# Side-chain replacements in a minibinder against valine–tRNA ligase

The target was valine–tRNA ligase from Chloroflexota, possibly a single domain of it.

Target sequence: MMACWPEPDTTLLDDEAEEQMELMMALIRSIRNRRAEYNVTPGKRIPAAIAAGDASEWLDKQRAVLCFLAKLDPSQLAIQPTTQPPAQAATMVVGDVVCHLPLAGLVDLEAERERLSKELAAIEARIARSESLLAGEFAQKAPAHVVQRERDKLADLQTEQAKLRERLAALE

Starting binder sequence: LKHALRRLRALLRRARRAAGEMARSPNPEIRRLAKRVREFYIDQMEDIEVIEDDLSEPGVALEVIRMLMGRAYRYMRRYKRLSQ

This is the structural model for those sequences.
């Protein structure tokens, strides 16, 4: 440590240091928000590719802090002036920094699609049974209130079907 | 680590109180700084939670605490400069 501190431009040094720290903290906030959006397990370390341009060297010096606070996997973190985005990623822009979080690291999208697809298939089977019942002799011979109850059930199932289709499409 | 975290919490309480005073200042630069301090305070609550929940890297946790304290000191220095 120098015995005599040079007289720095405190305005420039303070503003530049604050801007770099504010950039990193904004990046951490953005990553945390995206993790929450995907219900990522809080302790899970995830991969990331960060295109930081001129800030890449400074940000890489902060790699340990960044990984700790944002729960990134340091073995799967790339910090470079530019990057090629992963094929499927959540992308965030923070100032001049672009961060890509591969979707495979955020949630098990295949498991969630499979779960919703199974639920949709079950609803469709129930709809098919209700439609078959209402198309046959039941609709002609059963009391009117019983038939109406079955029609109301079918409408409820169709509403559920539409909601599941929308949720499944949103995962694509 | 506990001692450093206690010091950080004490500094944050002082910064939060100062931000309340800064928000009422007639100087628009000081009012703008108050917003940054308030945002910093909110962000630090999440940072503290991470530190308390992850004891696997205590050296990194101490580095985070030092960084956050340094940032808080820089905000307070900037406030002092603008108030002169």
């Amino acid at each position: 440590m120098m015995a005599c501190w040079p007289e720095p431009d405190t305005t420039l040094l303070d503003d530049e240091a604050e801007e770099q720290m504010e950039l990193m903290m904004a990046l951490i906030r953005s990553i945390r928000n995206r993790r929450a959006e995907y219900n990522v397990t809080p302790g899970k370390r995830i991969p990331a590719a960060i295109a930081a341009g001129d800030a890449s060297e400074w940000l890489d010096k902060q790699r340990a802090v960044l990984c700790f606070l944002a729960k990134l996997d340091p073995s799967q973190l790339a910090i470079q002036p530019t990057t090629q985005p992963p094929a499927q990623a959540a992308t965030m822009v923070v100032g001049d920094v672009v961060c890509h979080l591969p979707l495979a690291g955020l949630v098990d999208l295949e498991a969630e699609r499979e779960r919703l697809s199974k639920e949709l298939a079950a609803i469709e089977a129930r709809i098919a049974r209700s439609e078959s019942l209402l198309a046959g002799e039941f609709a002609q011979k059963a009391p009117a209130h019983v038939v109406q109850r079955e029609r109301d059930k079918l409408a409820d199932l169709q509403t559920e079907q539409a909601k599941l289709r929308e949720r499944l499409a949103a995962l694509e | 680590l506990k001692h450093a975290l206690r010091r950080l919490r004490a500094l944050l309480r002082r910064a939060r109180r100062a931000a309340g005073e800064m928000a009422r200042s007639p100087n628009p630069e000081i009012r703008r700084l108050a917003k940054r301090v308030r945002e910093f305070y909110i962000d630090q609550m999440e940072d503290i939670e991470v530190i308390e929940d992850d004891l696997s890297e205590p050296g990194v946790a101490l580095e985070v605490i030092r960084m956050l304290m340094g940032r808080a000191y820089r905000y307070m220095r900037r406030y002092k400069r603008l108030s002169q």

Binding was never measured, and every structure and outcome described here is a computed prediction.

## R71→I

Binder R71, in helix 3, lay against target M21 and was replaced by isoleucine. The variant was predicted to bind worse than the starting design and was dropped. I71 still touched M21, but binder A61 lost contact with target F68. Because the acidic target residues E18 and E22 lie near M21, a purely hydrophobic side chain may have suited the spot poorly.

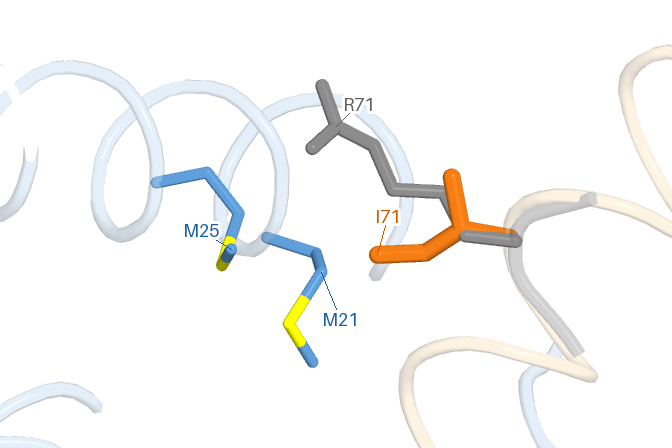
R71→I beside target M21 and M25, with the old binder laid onto the new pose, the old side chain in gray, the new one in orange and target residues in blue. Dashes in these pictures mark polar contacts in a single prediction; a bond that most other predictions lack is treated as absent in the text.

## V60→I and R74→V

Two helix 3 residues changed together: V60, which touched target A64 and F68, became isoleucine, and R74, which only grazed target E18, became valine. The pair scored below the starting design and was set aside. I60 kept the same partners, and V74 reached target L13. These contacts did not explain the decline, and neither replacement could be singled out.

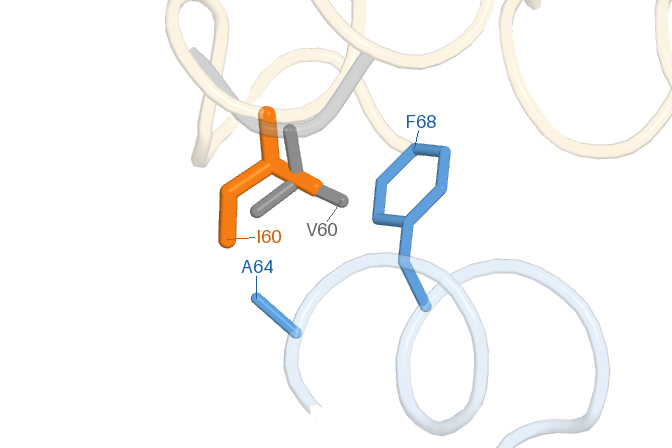
V60→I beside target A64 and F68, with the old binder overlaid on the new pose.

## R71→Y

Tyrosine took the place of binder R71, the neighbor of target M21. The modelled interaction got weaker, so the starting design remained the best so far. Y71 touched target L12, M21 and E22 and hydrogen-bonded to E22, while binder D43 and A61 lost their packing against target R29 and F68, respectively. The bulky ring may have gained its contacts at the expense of the fit elsewhere.

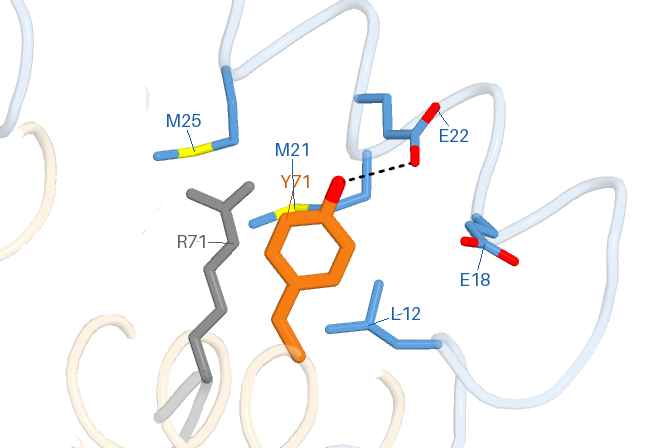
R71→Y among target L12, E18, M21, E22 and M25.

## Q44→A and M67→L

Binder Q44, in helix 2, had no lasting target contact and became alanine. M67, in helix 3, rested against target M21, M25 and V65 and became leucine. Together the replacements were predicted to boost binding, and both were carried forward.

A44 also lacked a partner, and L67 kept M21 and V65 but not M25. Binder E57 gained contact with target F68, while binder D43 lost its packing against target R29. Leucine is less flexible than methionine and alanine favors helices, so either could have steadied the bound shape, but their effects were not separated.

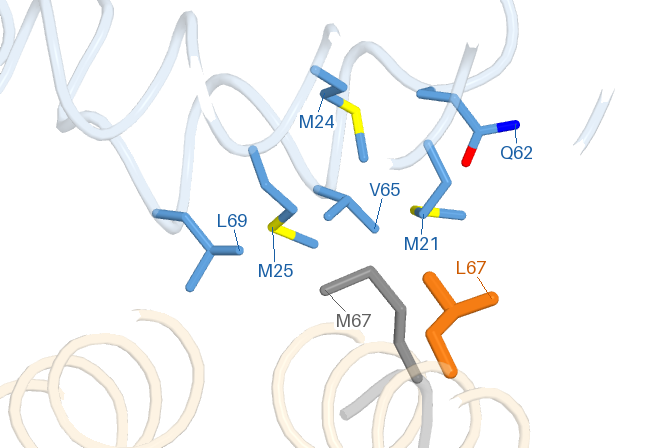
M67→L among target M21, M24, M25, V65 and L69.

## A61→W

Binder A61, a small helix 3 residue touching target F68, was exchanged for tryptophan. This variant scored about level with the best design so far and was not kept. W61 still met F68, but the binder shifted on the target and its E57 lost contact with that ring. The larger side chain apparently rearranged the contacts without a net gain.

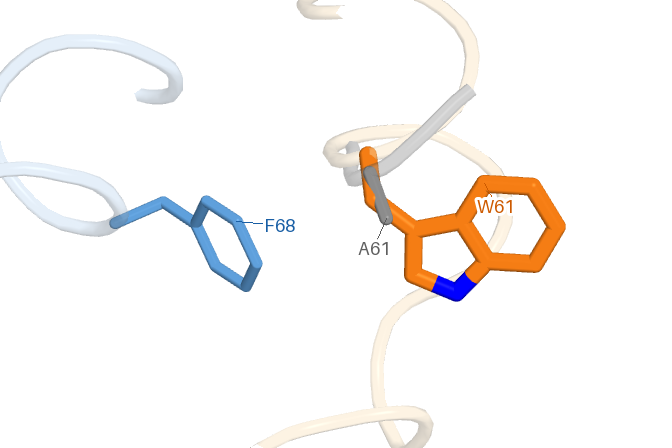
A61→W next to target F68.

## L67→F and R71→K

Binder L67, against target M21 and V65, became phenylalanine. Binder R71, which by now paired with target E18 and E22 as well as touching M21, became lysine. The variant was predicted to bind far worse than the best design so far and was discarded.

F67 touched target M21, M24 and M25 but left V65, and K71 retained only the salt bridge to E22. Farther away, binder E57 lost target R45 and F68, and binder A61 also lost F68. The ring may have been too large for its site, or lysine a poor substitute at 71; the paired change left both possibilities open.

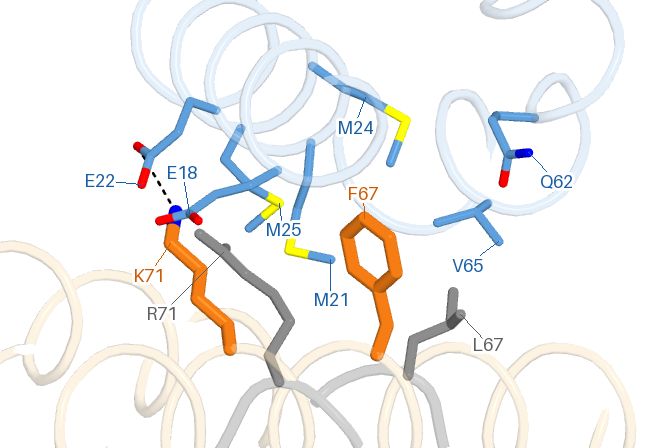
L67→F and R71→K with target E18, M21, E22, M24, M25 and V65.

## V64→T

Threonine replaced binder V64, which sat in helix 3 against target V65 and L69. Predicted binding hardly changed, and valine stayed. T64 held both contacts, while binder E63 gained target V65 and binder E57 lost target F68. Threonine has nearly the same branched shape as valine, which probably let it fill the space despite its hydroxyl group.

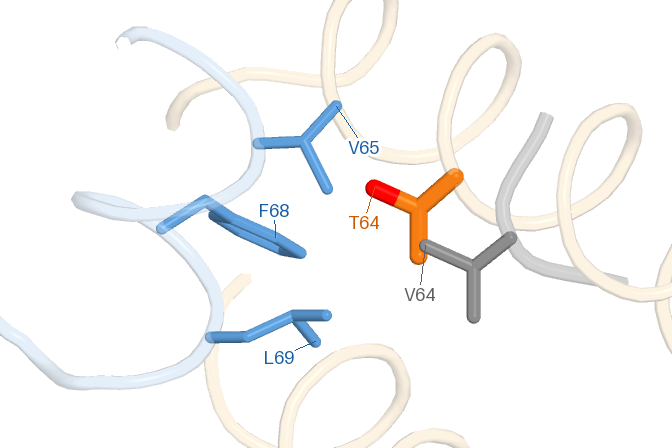
V64→T facing target V65, F68 and L69.

## R74→I

In the best design so far, binder R74 touched target L12 and formed a salt bridge with target E18. Replacing it with isoleucine left the modelled interaction about as strong, and the change was not adopted. I74 lay against target L13 instead, and binder E63 picked up target V65. Either the new contacts offset the lost salt bridge, or that bridge had contributed little.

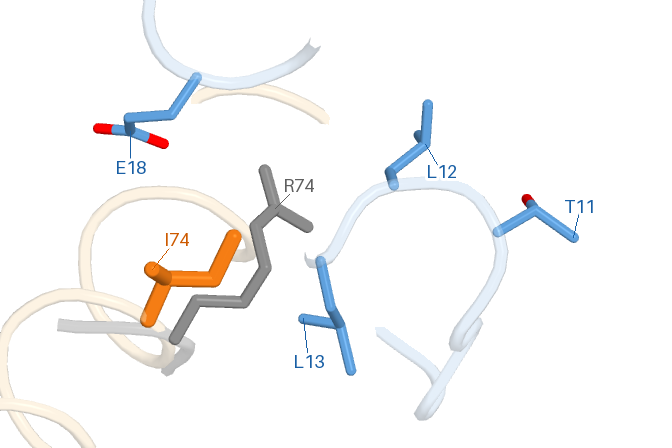
R74→I near target T11, L12, L13 and E18.

## I42→E and R74→L

Binder I42, in helix 2 with no regular target partner, became glutamate, while R74, which met target L12 and E18, became leucine. The variant scored alongside the best design so far, and neither replacement was retained. E42 found no partner, L74 touched target L13, and binder E63 again reached target V65. The resemblance to R74→I suggested that position 74 could trade a charged contact for a hydrophobic one.

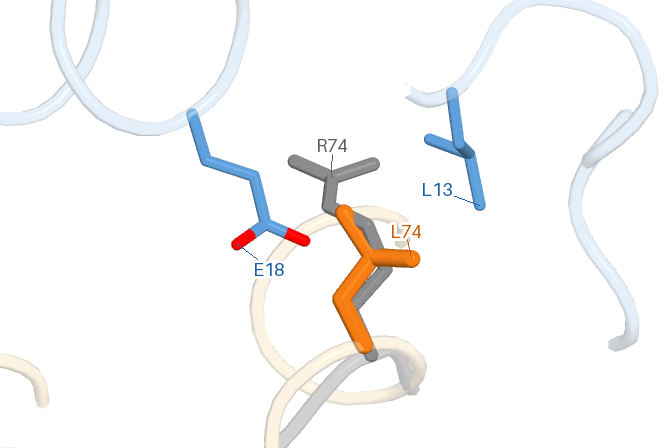
R74→L near target L13 and E18, with the old binder superimposed on the new pose.

## R77→W

Binder R77, in helix 3, had no consistent target contact at this stage and was changed to tryptophan. Binding was predicted to stay much the same, so arginine remained. W77 reached target E7 and P8, binder L11 and R14 met target W5, and binder D43 regained its packing against target R29. The contacts near the start of the target chain may have been too peripheral to matter.

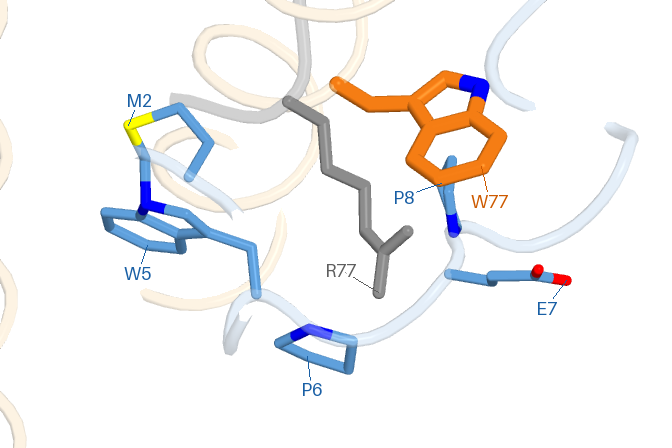
R77→W with target M2, W5, P6, E7 and P8.

## V50→Y and V60→F

Binder V50, in helix 2 against target F68 and L69, became tyrosine, and V60, in helix 3 against target A64, V65 and F68, became phenylalanine. The modelled interaction got much weaker, and both valines were kept.

The binder moved on the target, with Y50 leaving F68 to touch target R32, L69 and K71, and F60 losing V65. Binder V64 traded target V65 for F68, and binder E57 lost target R45 and F68. Small side chains probably let the helices sit close around F68, and one or both new rings may have prevented this.

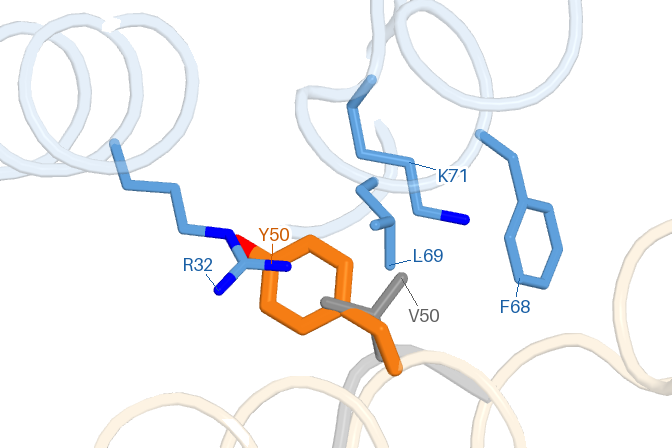
V50→Y among target R32, F68, L69 and K71.

## I42→A

Binder I42, which did not steadily engage the target, was shortened to alanine. The variant was predicted to bind about as well as the best design so far and went no further. A42 made no lasting contact either, consistent with a position that contributed little to the interface.

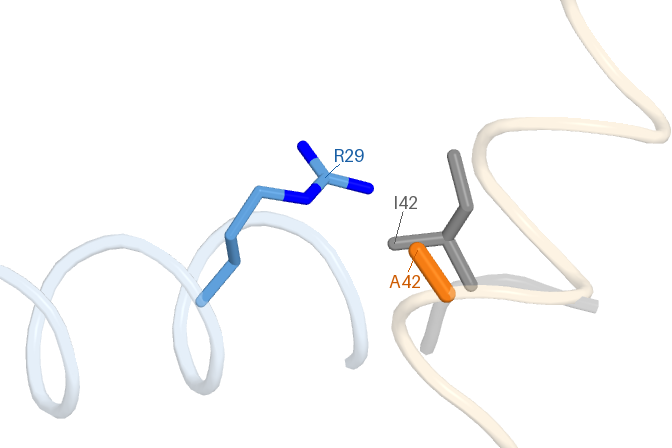
I42→A with target R29.

## R36→H

Histidine replaced binder R36, a helix 2 residue that formed a salt bridge with target E22. Predicted binding was essentially unchanged, and R36 was retained. H36 had no stable contact with the target. The lost bridge was probably worth little, as is common where water competes for surface charges.

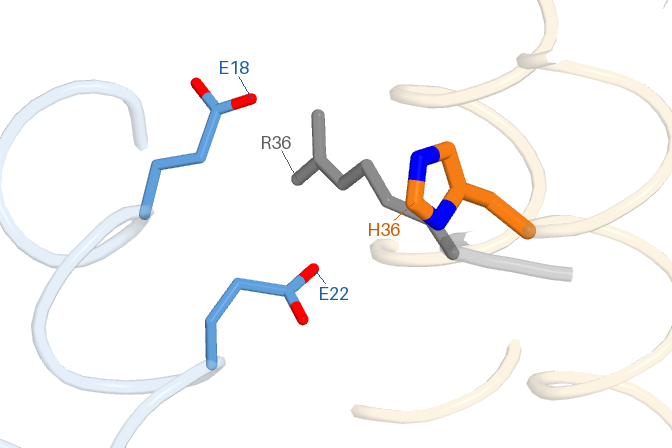
R36→H near target E18 and E22.

## D47→T

Binder D47, in helix 2, paired with target R32 and leaned on target L69. Its replacement by threonine was predicted to diminish binding and was rejected. T47 still touched L69, but the salt bridge disappeared, the binder shifted, and its V50 lost target F68. Unlike the bridge from binder R36, this one bordered the hydrophobic patch and may have helped to hold the binder over it.

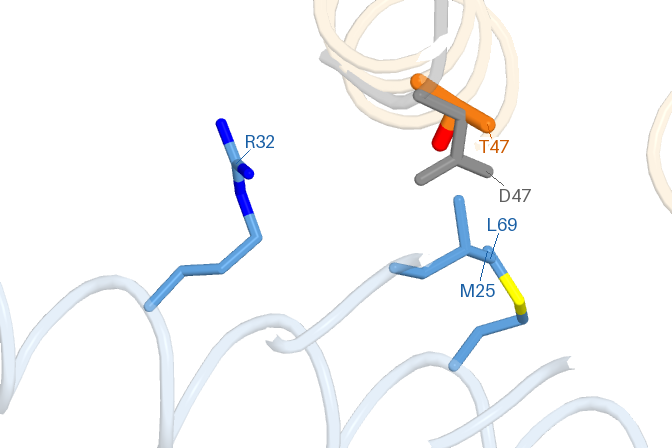
D47→T with target M25, R32 and L69.

## E39→Q

Binder E39, in helix 2, had no persistent target partner and became glutamine, which is similar in size but uncharged. The variant scored above the best design so far, and E39→Q joined Q44→A and M67→L.

Q39 settled against target R29. Binder D43 gained target M25, and binder R71 and Y75 both came to rest against target E18. Removing a negative charge near an arginine might seem unfavorable, but it may have eased repulsion from binder D43, one helical turn away, while leaving a polar group beside R29.

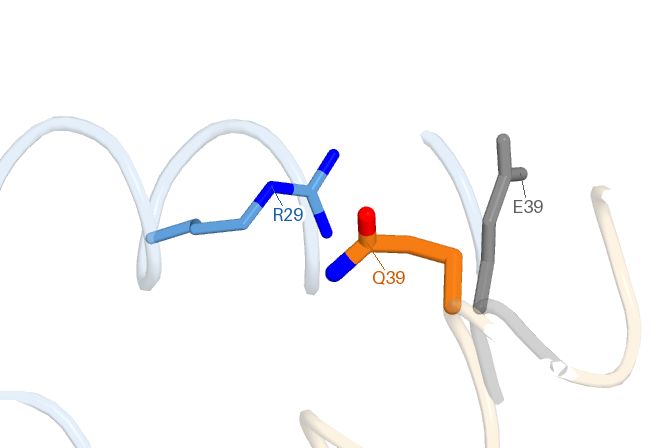
E39→Q beside target R29.

## R71→Q

Binder R71 now touched target E18 and M21 and formed a salt bridge with E18. With glutamine in its place, the modelled interaction got stronger, and this variant became the best design so far.

Q71 kept both partners and hydrogen-bonded to the backbone of E18. Binder F40 and L68 gained contact with target M25, and binder R36 formed a salt bridge with E18, although binder R74 and Y75 lost their polar bonds to that residue. A compact, flexible amide may have let the helices settle closer. Isoleucine offered no such hydrogen bond, and tyrosine, lysine and arginine all extend farther.

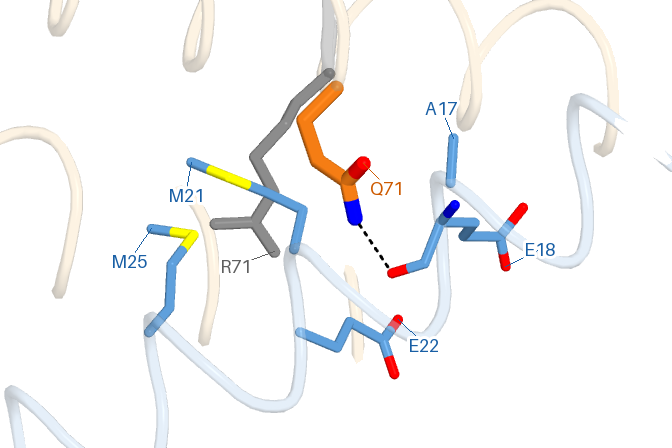
R71→Q among target A17, E18, M21, E22 and M25.

## R78→K

Binder R78, in helix 3, formed salt bridges with target D15 and E18 and also lay along E18. With lysine there, the variant scored about the same as the best design so far and was not taken up. K78 preserved the salt bridges without the additional packing, suggesting that either positive side chain could serve.

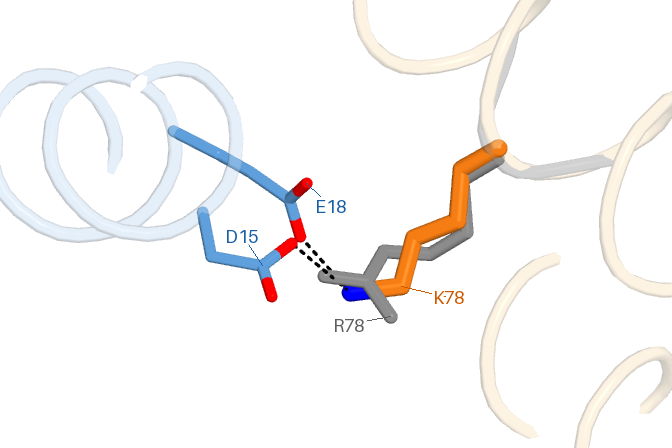
R78→K facing target D15 and E18.

## The design with E39→Q, Q44→A, M67→L and R71→Q

The best design overall carried these four replacements. It was predicted to bind far better than the starting design, and its interface was modelled with confidence.

Final binder sequence: LKHALRRLRALLRRARRAAGEMARSPNPEIRRLAKRVRQFYIDAMEDIEVIEDDLSEPGVALEVIRLLMGQAYRYMRRYKRLSQ

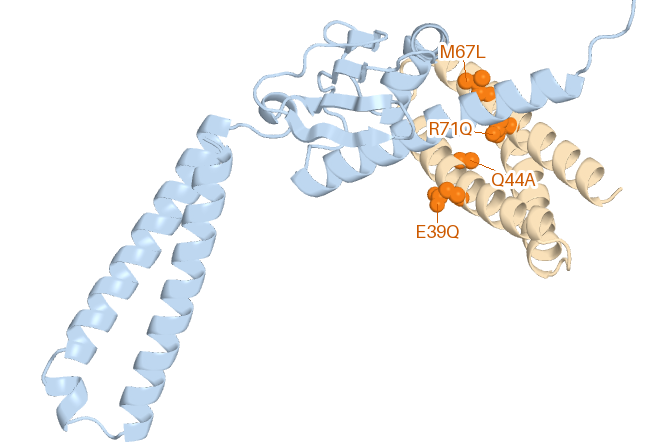
The whole final complex, with the target in pale blue, the binder in pale orange and the side chains that differ from the start as orange spheres.

## What the predictions favored for this target

At the center, the predictions favored modestly sized aliphatic side chains. Binder V50, I51, V60, A61 and V64 covered the patch formed by target A64, V65, F68 and L69. Threonine at 64 and tryptophan at 61 were tolerated, but aromatic rings at 50 and 60 together were strongly disfavored. Next to this patch, binder L67 met target M21 and V65, while binder F40 and L68 met target M25. Leucine at 67 was favored together with alanine at 44, whereas phenylalanine at 67 with lysine at 71 was a combination to avoid.

Around the center, the favored design offered complementary charges. Binder D43, D47, D54 and E57 faced the basic target residues R29, R32, R45 and K71, and the aspartate at 47 appeared worth preserving. Binder R36, R77, R78 and R81 faced the acidic target residues D14, D15, E18 and E22, although the salt bridge from 36 was dispensable when tested and lysine sufficed at 78.

Neutral glutamine was favored over the original charged residue at binder position 39, beside target R29, and at 71, beside target E18 and M21, where isoleucine and tyrosine were both disfavored. Changes at binder positions 42, 74 and 77 brought no predicted gain. Overall, the predictions favored a close central fit with well-placed polar groups over larger side chains or extra contacts at the edge.